# Minibinder edits against an Fe-containing alcohol dehydrogenase-like domain

The target was an Fe-containing alcohol dehydrogenase-like C-terminal domain-containing protein from Alphaproteobacteria.

Target sequence: MQARGQMMAAGMMGAVAFQKGLGAIHALSHPIGAIHGTHHGTTNAVCMPAVLRLNAPAIAARFDRAGGYIGIDGGFAGFQAFVDEFNASLGIPQTLAEIGVTDPDFDWLVREALADPSCGGNPIPLTVENVRCLLLELL

Starting binder: SNPSSRDRRQQRQEQMMQIQKFMTALVKFIKMLMEDADDDDDEAQSVLQFIMQFLQVLMEYMQDFNMMSEKIEAKVRKAKRKYRRRRRR

Modelled complex:
């Protein structure tokens, strides 16, 4: 039965979380980079604003209370604006198409992102639906 | 060297300093959340998860941004070609 396997996986994820405290950005960028040959750092940066928006329900209220500590005004909305402006200042485009992702296999990318070790590190649990929404926003 | 090349280098150095300053602020924010948050503060844990994700993205971008040379670019392109060949087998 699966109970023993789930307990072992939970213990392993605890140890891996210290090593791989990543999330949806890397869960998407790993298969995208693998298939489309995109530059790793650029792919991550392109995905970052959309993943921030996805994670808003889990982080916005707490960020509103504490985000001023990092010198960014306007709470979570101000942070979202900062990230967009930050990417623009570095010349990072807004879409995956602009970095060479053309005619992607959405079903395959969704499956690979959900299977990626980074998937479990995301504040919002990743699902077929929300990963699909991320890809649609990024294309 | 021409003034245009010197200006681009100074602009890149300023961008790097801004990124490093921002990364320093993020590290301080992480420490503050870890000190202020109890184990059962799910919202603080969610913010920590995202900020760690964001910090990792910046670290990886800084590596690329600072270390981009013709030699490094060639190595990256070679690795990408090897990966594509494995995918096709």
């Amino acid at each position: 039965m699966q109970a023993r396997g789930q307990m072992m996986a939970a213990g392993m994820m605890g140890a891996v979380a210290f090593q791989k405290g990543l999330g949806a950005i890397h869960a998407l960028s790993h298969p995208i980079g693998a298939i489309h040959g995109t530059h790793h750092g650029t792919t991550n940066a392109v995905c970052m604003p959309a993943v921030l928006r996805l994670n808003a329900p889990a982080i916005a209220a707490r960020f509103d209370r504490a985000g001023g500590y990092i010198g960014i005004d306007g709470g979570f909305a101000g942070f979202q604006a900062f990230v967009d402006e930050f990417n623009a200042s570095l010349g990072i485009p807004q879409t995956l198409a602009e970095i060479g992702v053309t005619d992607p296999d959405f079903d395959w990318l969704v499956r690979e992102a959900l299977a990626d070790p980074s998937c479990g590190g995301n504040p919002i649990p990743l699902t077929v639906e929300n990963v699909r929404c991320l890809l649609l926003e990024l294309l | 060297s021409n003034p245009s090349s010197r200006d681009r280098r100074q602009q890149r150095q300023e961008q790097m300093m801004q990124i490093q300053k921002f990364m320093t602020a993020l590290v301080k924010f992480i420490k503050m959340l870890m000190e202020d948050a109890d184990d059962d503060d799910d919202e603080a844990q969610s913010v920590l998860q995202f900020i760690m994700q964001f910090l990792q993205v910046l670290m990886e971008y800084m590596q690329d941004f600072n270390m981009m040379s013709e030699k490094i670019e060639a190595k990256v392109r070679k690795a990408k070609r090897k990966y594509r060949r494995r995918r096709r087998r």

All structures and binding effects described here were computed, and none were measured.

Trial 1. A44D changed an alanine in the binder's second helix that only grazed target R62. The predicted result was a large loss of binding. D44 formed a salt bridge with R62, but binder D41 lost its own, and binder Q49 lost a hydrogen bond to the target's G121 backbone. The new charge apparently just replaced an existing pairing, and the starting design remained the current lead.

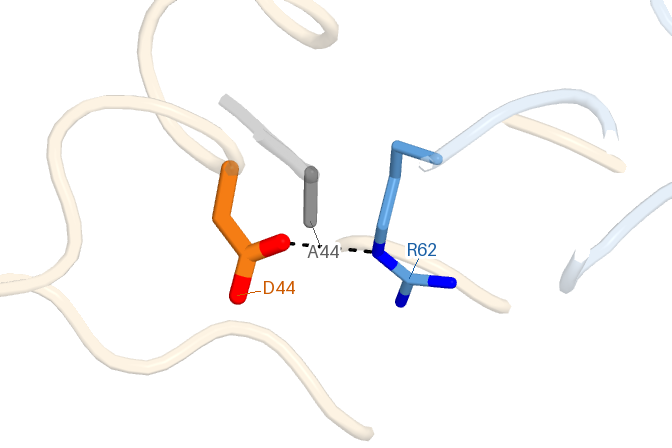
A44D beside target R62, with the old side chain in gray, the new one in orange and the target in blue. Only one of the repeated predictions is pictured each time, with dashes for its possible hydrogen bonds; the text follows the consensus of the predictions, so the two can differ.

Trial 2. Q53R replaced a second-helix glutamine that lay against target L22, G23 and I25 and hydrogen-bonded to the A24 and I25 backbone. The predicted verdict was an impaired binder, and the edit was dropped. R53 bonded instead to the backbone of target G21 and G121, and the binder shifted. Arginine may have been too long, or unsuitably charged, for this site.

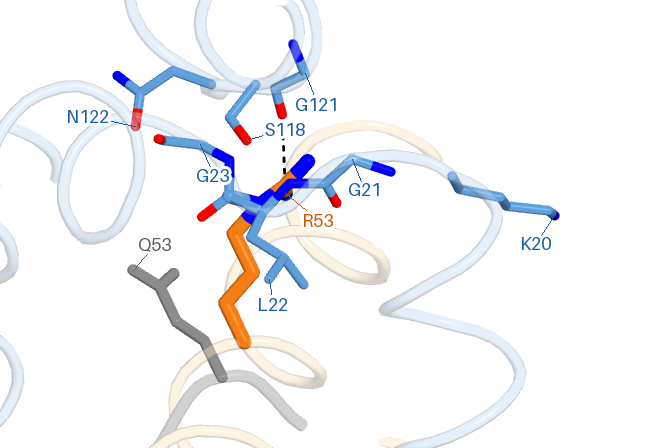
Q53R with target G21, L22, G23 and G121.

Trial 3. V57E altered a second-helix valine seated on target I25, N44 and M48. Predicted binding suffered, so the valine stayed. E57 hydrogen-bonded to N44 and kept M48, but lost I25 as the binder moved. A hydrogen bond probably could not repay the cost of putting a charge in a largely nonpolar spot.

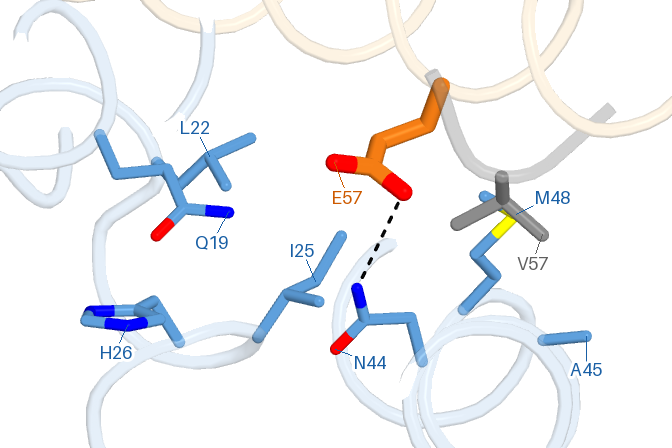
V57E with target I25, N44 and M48.

Trial 4. I19Q changed a first-helix isoleucine resting on target F86 and L90. It was a large predicted loss for binding and was discarded. The variant could not be placed reliably on the target, which suggested that this hydrophobic contact helped anchor the binder.

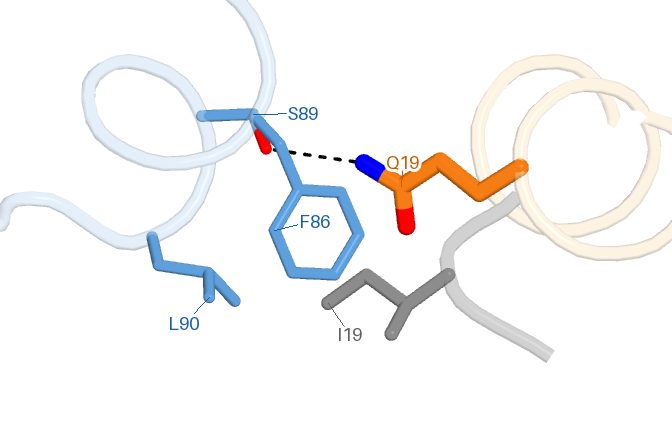
I19Q near target F86, S89 and L90.

Trial 5. Q15S shortened a first-helix glutamine that touched target L90 and hydrogen-bonded to the S89 backbone. The outcome was a large loss of computed binding, leaving the current lead unchanged. S15 hardly reached either residue, and the binder shifted. Serine was polar but probably too short to span the gap.

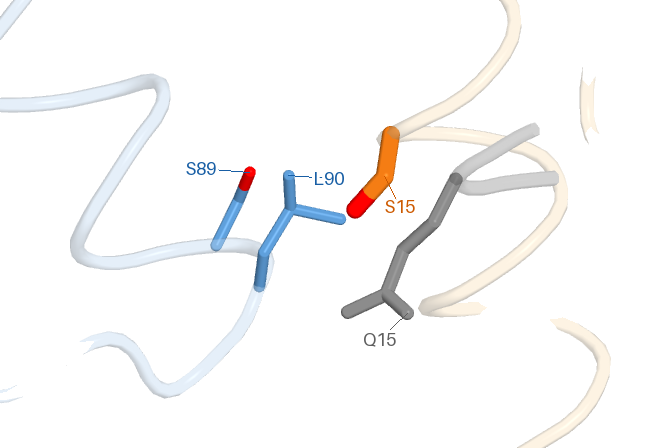
Q15S facing target S89 and L90.

Trial 6. F29M replaced a first-helix phenylalanine that covered target F63, A66, G67, Y69 and I70. The modelled result was a loss of binding, and the edit was not kept. M29 held F63, A66 and I70, while a shift in position separated binder I19 from target L90. Methionine's flexible, unbranched chain may have seated the helix less firmly.

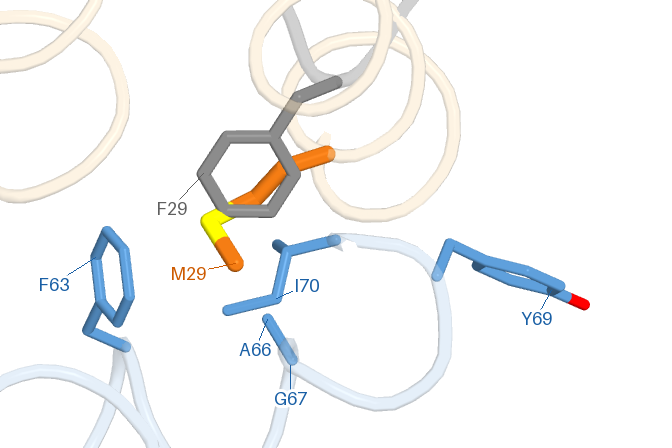
F29M against target F63, A66, G67, Y69 and I70.

Trial 7. E43D trimmed a second-helix glutamate that leaned on target R62 and formed a salt bridge with R65. The predicted verdict was an equivalent binder, so the current lead stood. D43 kept R62 but lost R65, while binder D36 paired with R62 in a shifted pose. The new salt bridge may have offset the old one.

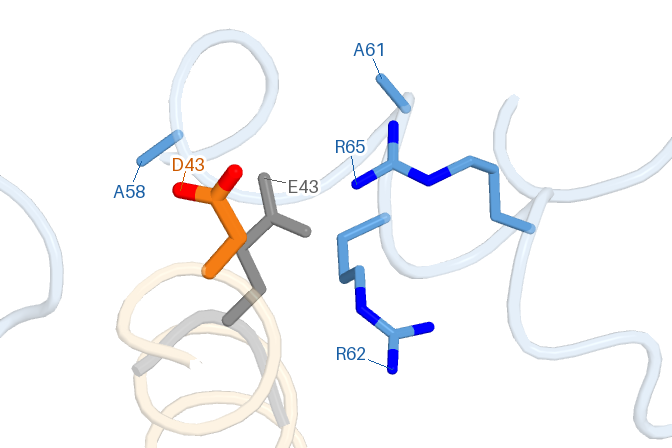
E43D beside target R62 and R65.

Trial 8. Q56I changed a second-helix glutamine in contact with target L22 and H26. Computed binding suffered, and the edit was set aside. I56 touched only L22, and the binder moved. A shorter, branched, nonpolar side chain seemed a poorer match for a site bordered by histidine.

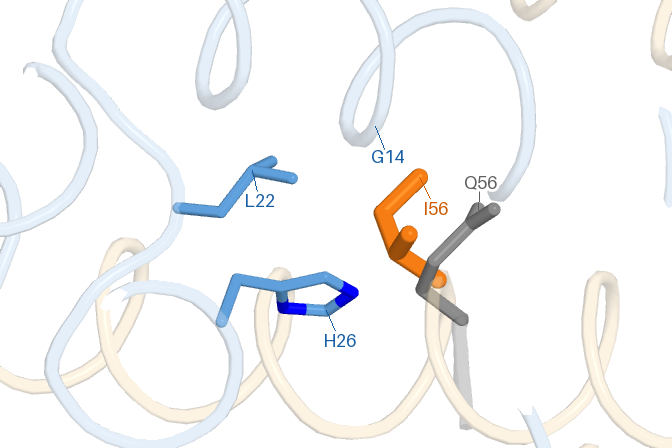
Q56I with target G14, L22 and H26.

Trial 9. V47L lengthened a second-helix valine lying against target I59 and R62. It was a predicted gain for binding and became the current lead. L47 kept both contacts and also reached target F63, probably filling hydrophobic space that valine left empty. The gain came even though binder Q53 lost its hydrogen bonds to the target's A24 and I25 backbone.

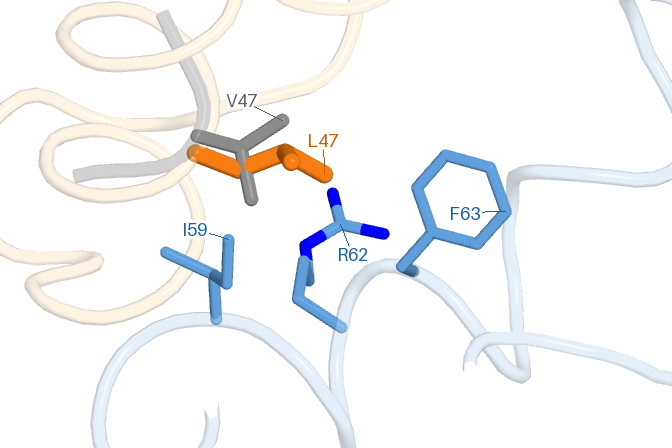
V47L against target I59, R62 and F63.

Trial 10. F29L, made on the V47L design, replaced the phenylalanine spread across target F63, A66, G67, Y69 and I70. The outcome was a gain in predicted binding, and V47L/F29L became the current lead. L29 touched F63, A66 and I70, and a shift brought binder M32, F50 and F54 against target A66, N55 and I25, respectively. Methionine had touched the same residues and fared worse, so the contacts alone did not explain the gain. Leucine's compact, branched shape or the presence of L47 may have mattered.

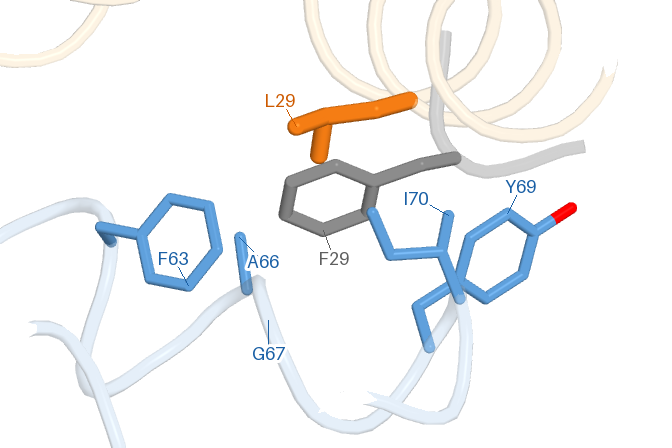
F29L against target F63, A66, G67, Y69 and I70.

Trial 11. R84A removed an arginine near the far end of the binder's second helix that had no lasting contact with the target. The modelled result was no real change in binding, and the edit was not adopted. A84 made no lasting contact either, as suited a position away from the interface.

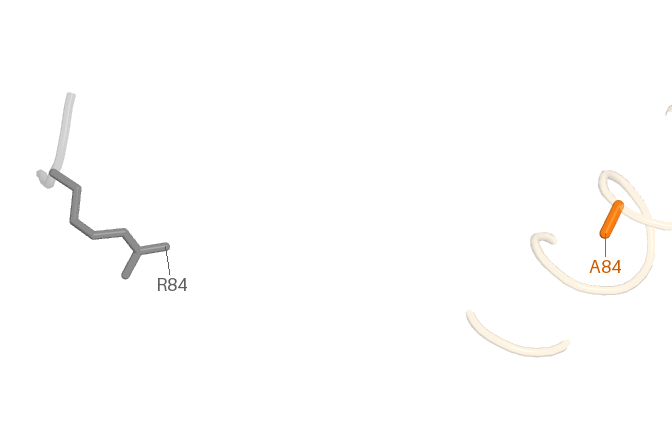
R84A, with the old binder laid onto the new pose and no target residue close enough to draw.

Trial 12. M52V shortened a second-helix methionine that touched target A17. The predicted verdict was an impaired binder, so the methionine stayed. V52 had no stable contact, and neighboring binder Q53 exchanged its hydrogen bonds to the target's G21 and G121 backbone for one to L22. Valine probably lacked the reach, and it also suits helices less well.

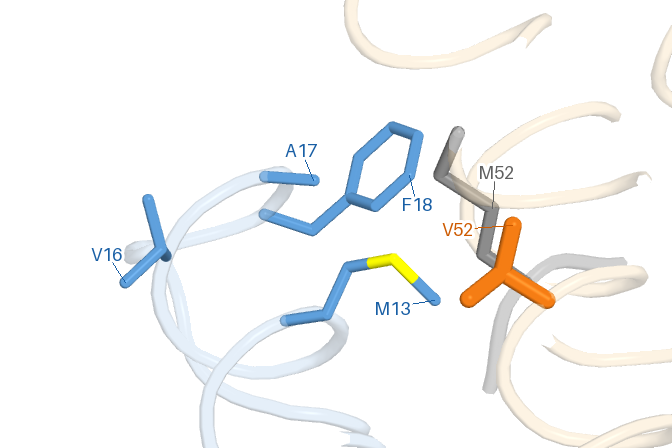
M52V near target M13, V16, A17 and F18.

Trial 13. L33K changed a first-helix leucine that only brushed target R62. Predicted binding suffered severely, and the edit was dropped. No reliable binding arrangement emerged. Repulsion from R62 may have contributed, but the loss of a hydrophobic side chain supporting the binder's own helices was also a plausible cause.

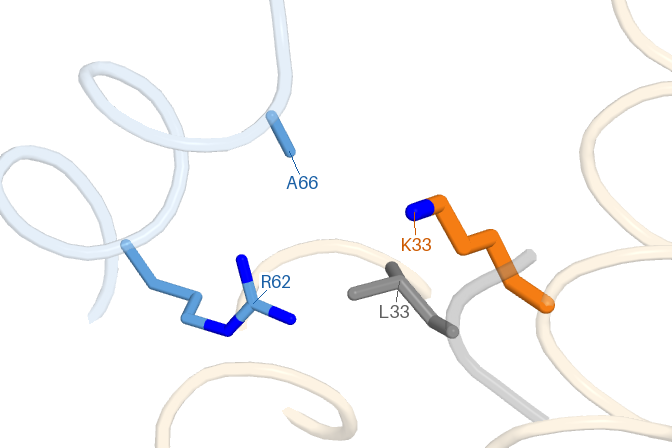
L33K near target R62 and A66, with the variant laid onto the earlier design's pose.

Trial 14. D36K reversed the charge of a first-helix aspartate with no persistent target contact. It was a large loss for predicted binding and was not carried forward. K36 had no such contact either, yet the binder shifted, parting its L29 from target F63 and its M32 from A66. Direct contacts did not explain this, though longer-range repulsion from the target's arginines was possible.

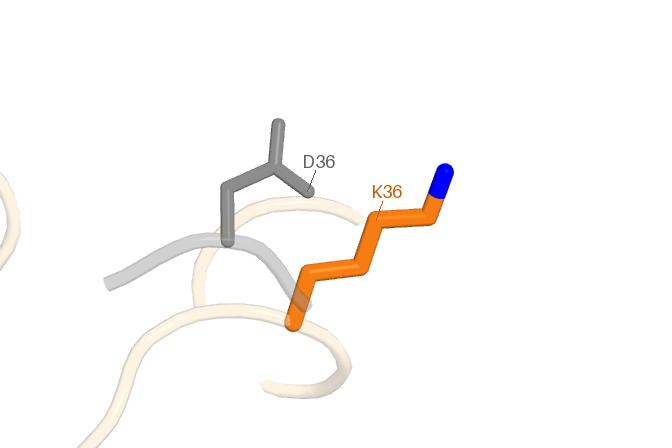
D36K, with the old binder laid onto the new pose and no target residue close enough to draw.

Trial 15. Q53E put a charge on the binder glutamine that now touched target L22 and hydrogen-bonded to the G21 and G121 backbone. The outcome was no real change in computed binding, and the current lead was retained. In a shifted pose, E53 lay along target L22, G23, I25 and H26, bonding to the I25 and H26 backbone and the H26 side chain. Unlike arginine, glutamate matched glutamine in size, and it apparently found equally useful partners.

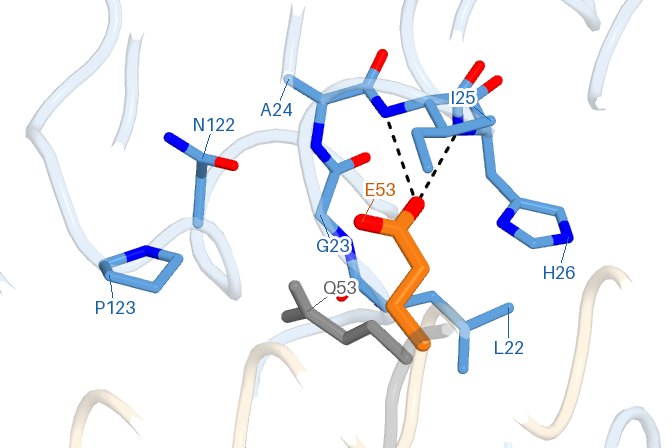
Q53E with target L22, G23, I25 and H26.

Trial 16. L29K replaced the binder leucine seated on target F63, A66 and I70. The predicted result was a large loss of binding, so the leucine stayed. The binder adopted a different pose in which K29 touched only target Y69. The nonpolar patch probably could not accommodate a charged group.

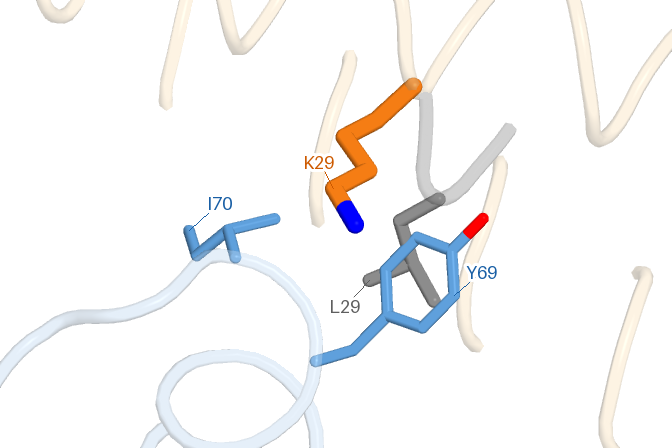
L29K near target Y69 and I70, with the old binder laid onto the new pose.

Trial 17. L33Q revisited the first-helix leucine that skimmed target R62. The predicted verdict was a severely impaired binder, and the edit was discarded. Q33 hydrogen-bonded to R62, but binder A44, S46 and L58 lost touch with target R62, A58 and M48, respectively. Since neutral glutamine and charged lysine both fared badly, the shared cause was probably the loss of leucine's hydrophobic bulk.

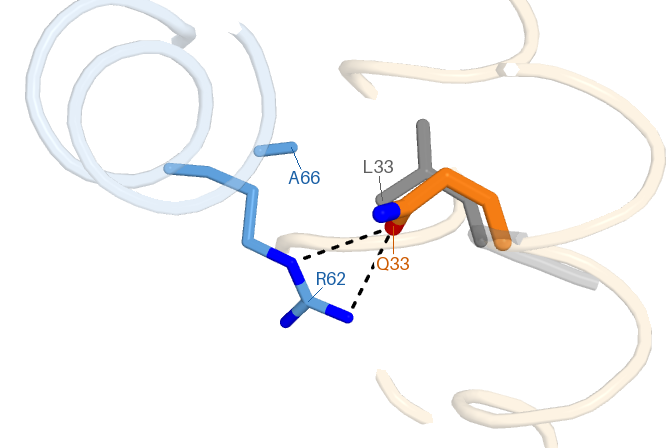
L33Q beside target R62 and A66.

The best design overall carried V47L/F29L. Its predicted binding was far better than the starting design's, and its interface was modelled with confidence.

Final binder: SNPSSRDRRQQRQEQMMQIQKFMTALVKLIKMLMEDADDDDDEAQSLLQFIMQFLQVLMEYMQDFNMMSEKIEAKVRKAKRKYRRRRRR

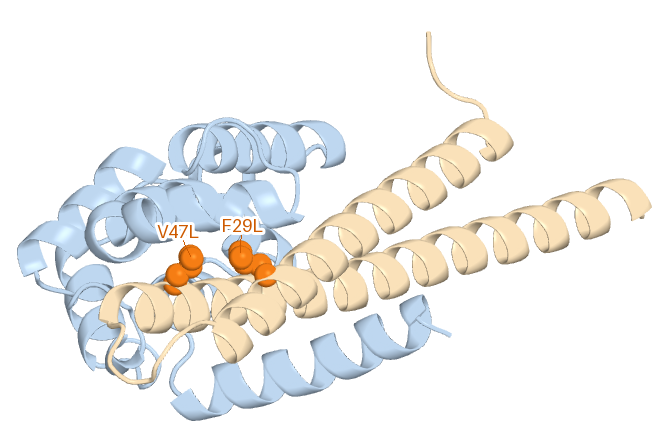
The final complex, with the target in pale blue, the binder in pale orange and the side chains changed from the start as orange spheres.

The predictions favored a broad hydrophobic interface shared between both binder helices. Leucine did best of the residues tried at binder position 47, against target I59, R62 and F63, and at 29, against F63, A66 and I70. The models also preferred nonpolar I19 on target F86 and L90, V57 on I25 and M48, and the long M52 on A17. Binder F22, F50 and F54 added aromatic packing, while V27, L55 and M59 lay along the target helix bearing A10 and M13, although none of these was edited.

Among the binder's polar positions, the predictions favored glutamine at 15 and 56, glutamine or glutamate at 53, and either acid at 43 near target R62. The untested binder E60 hydrogen-bonded to target H26, H40 and N44. Binder L33, D36 and A44 were best left alone despite making little direct contact. The predictions argued against shortening binder 15 or 52, adding positive charge at 36 or 53, and putting polar or charged side chains at 19, 29, 33, 44 or 57, even where that offered a new hydrogen bond or salt bridge.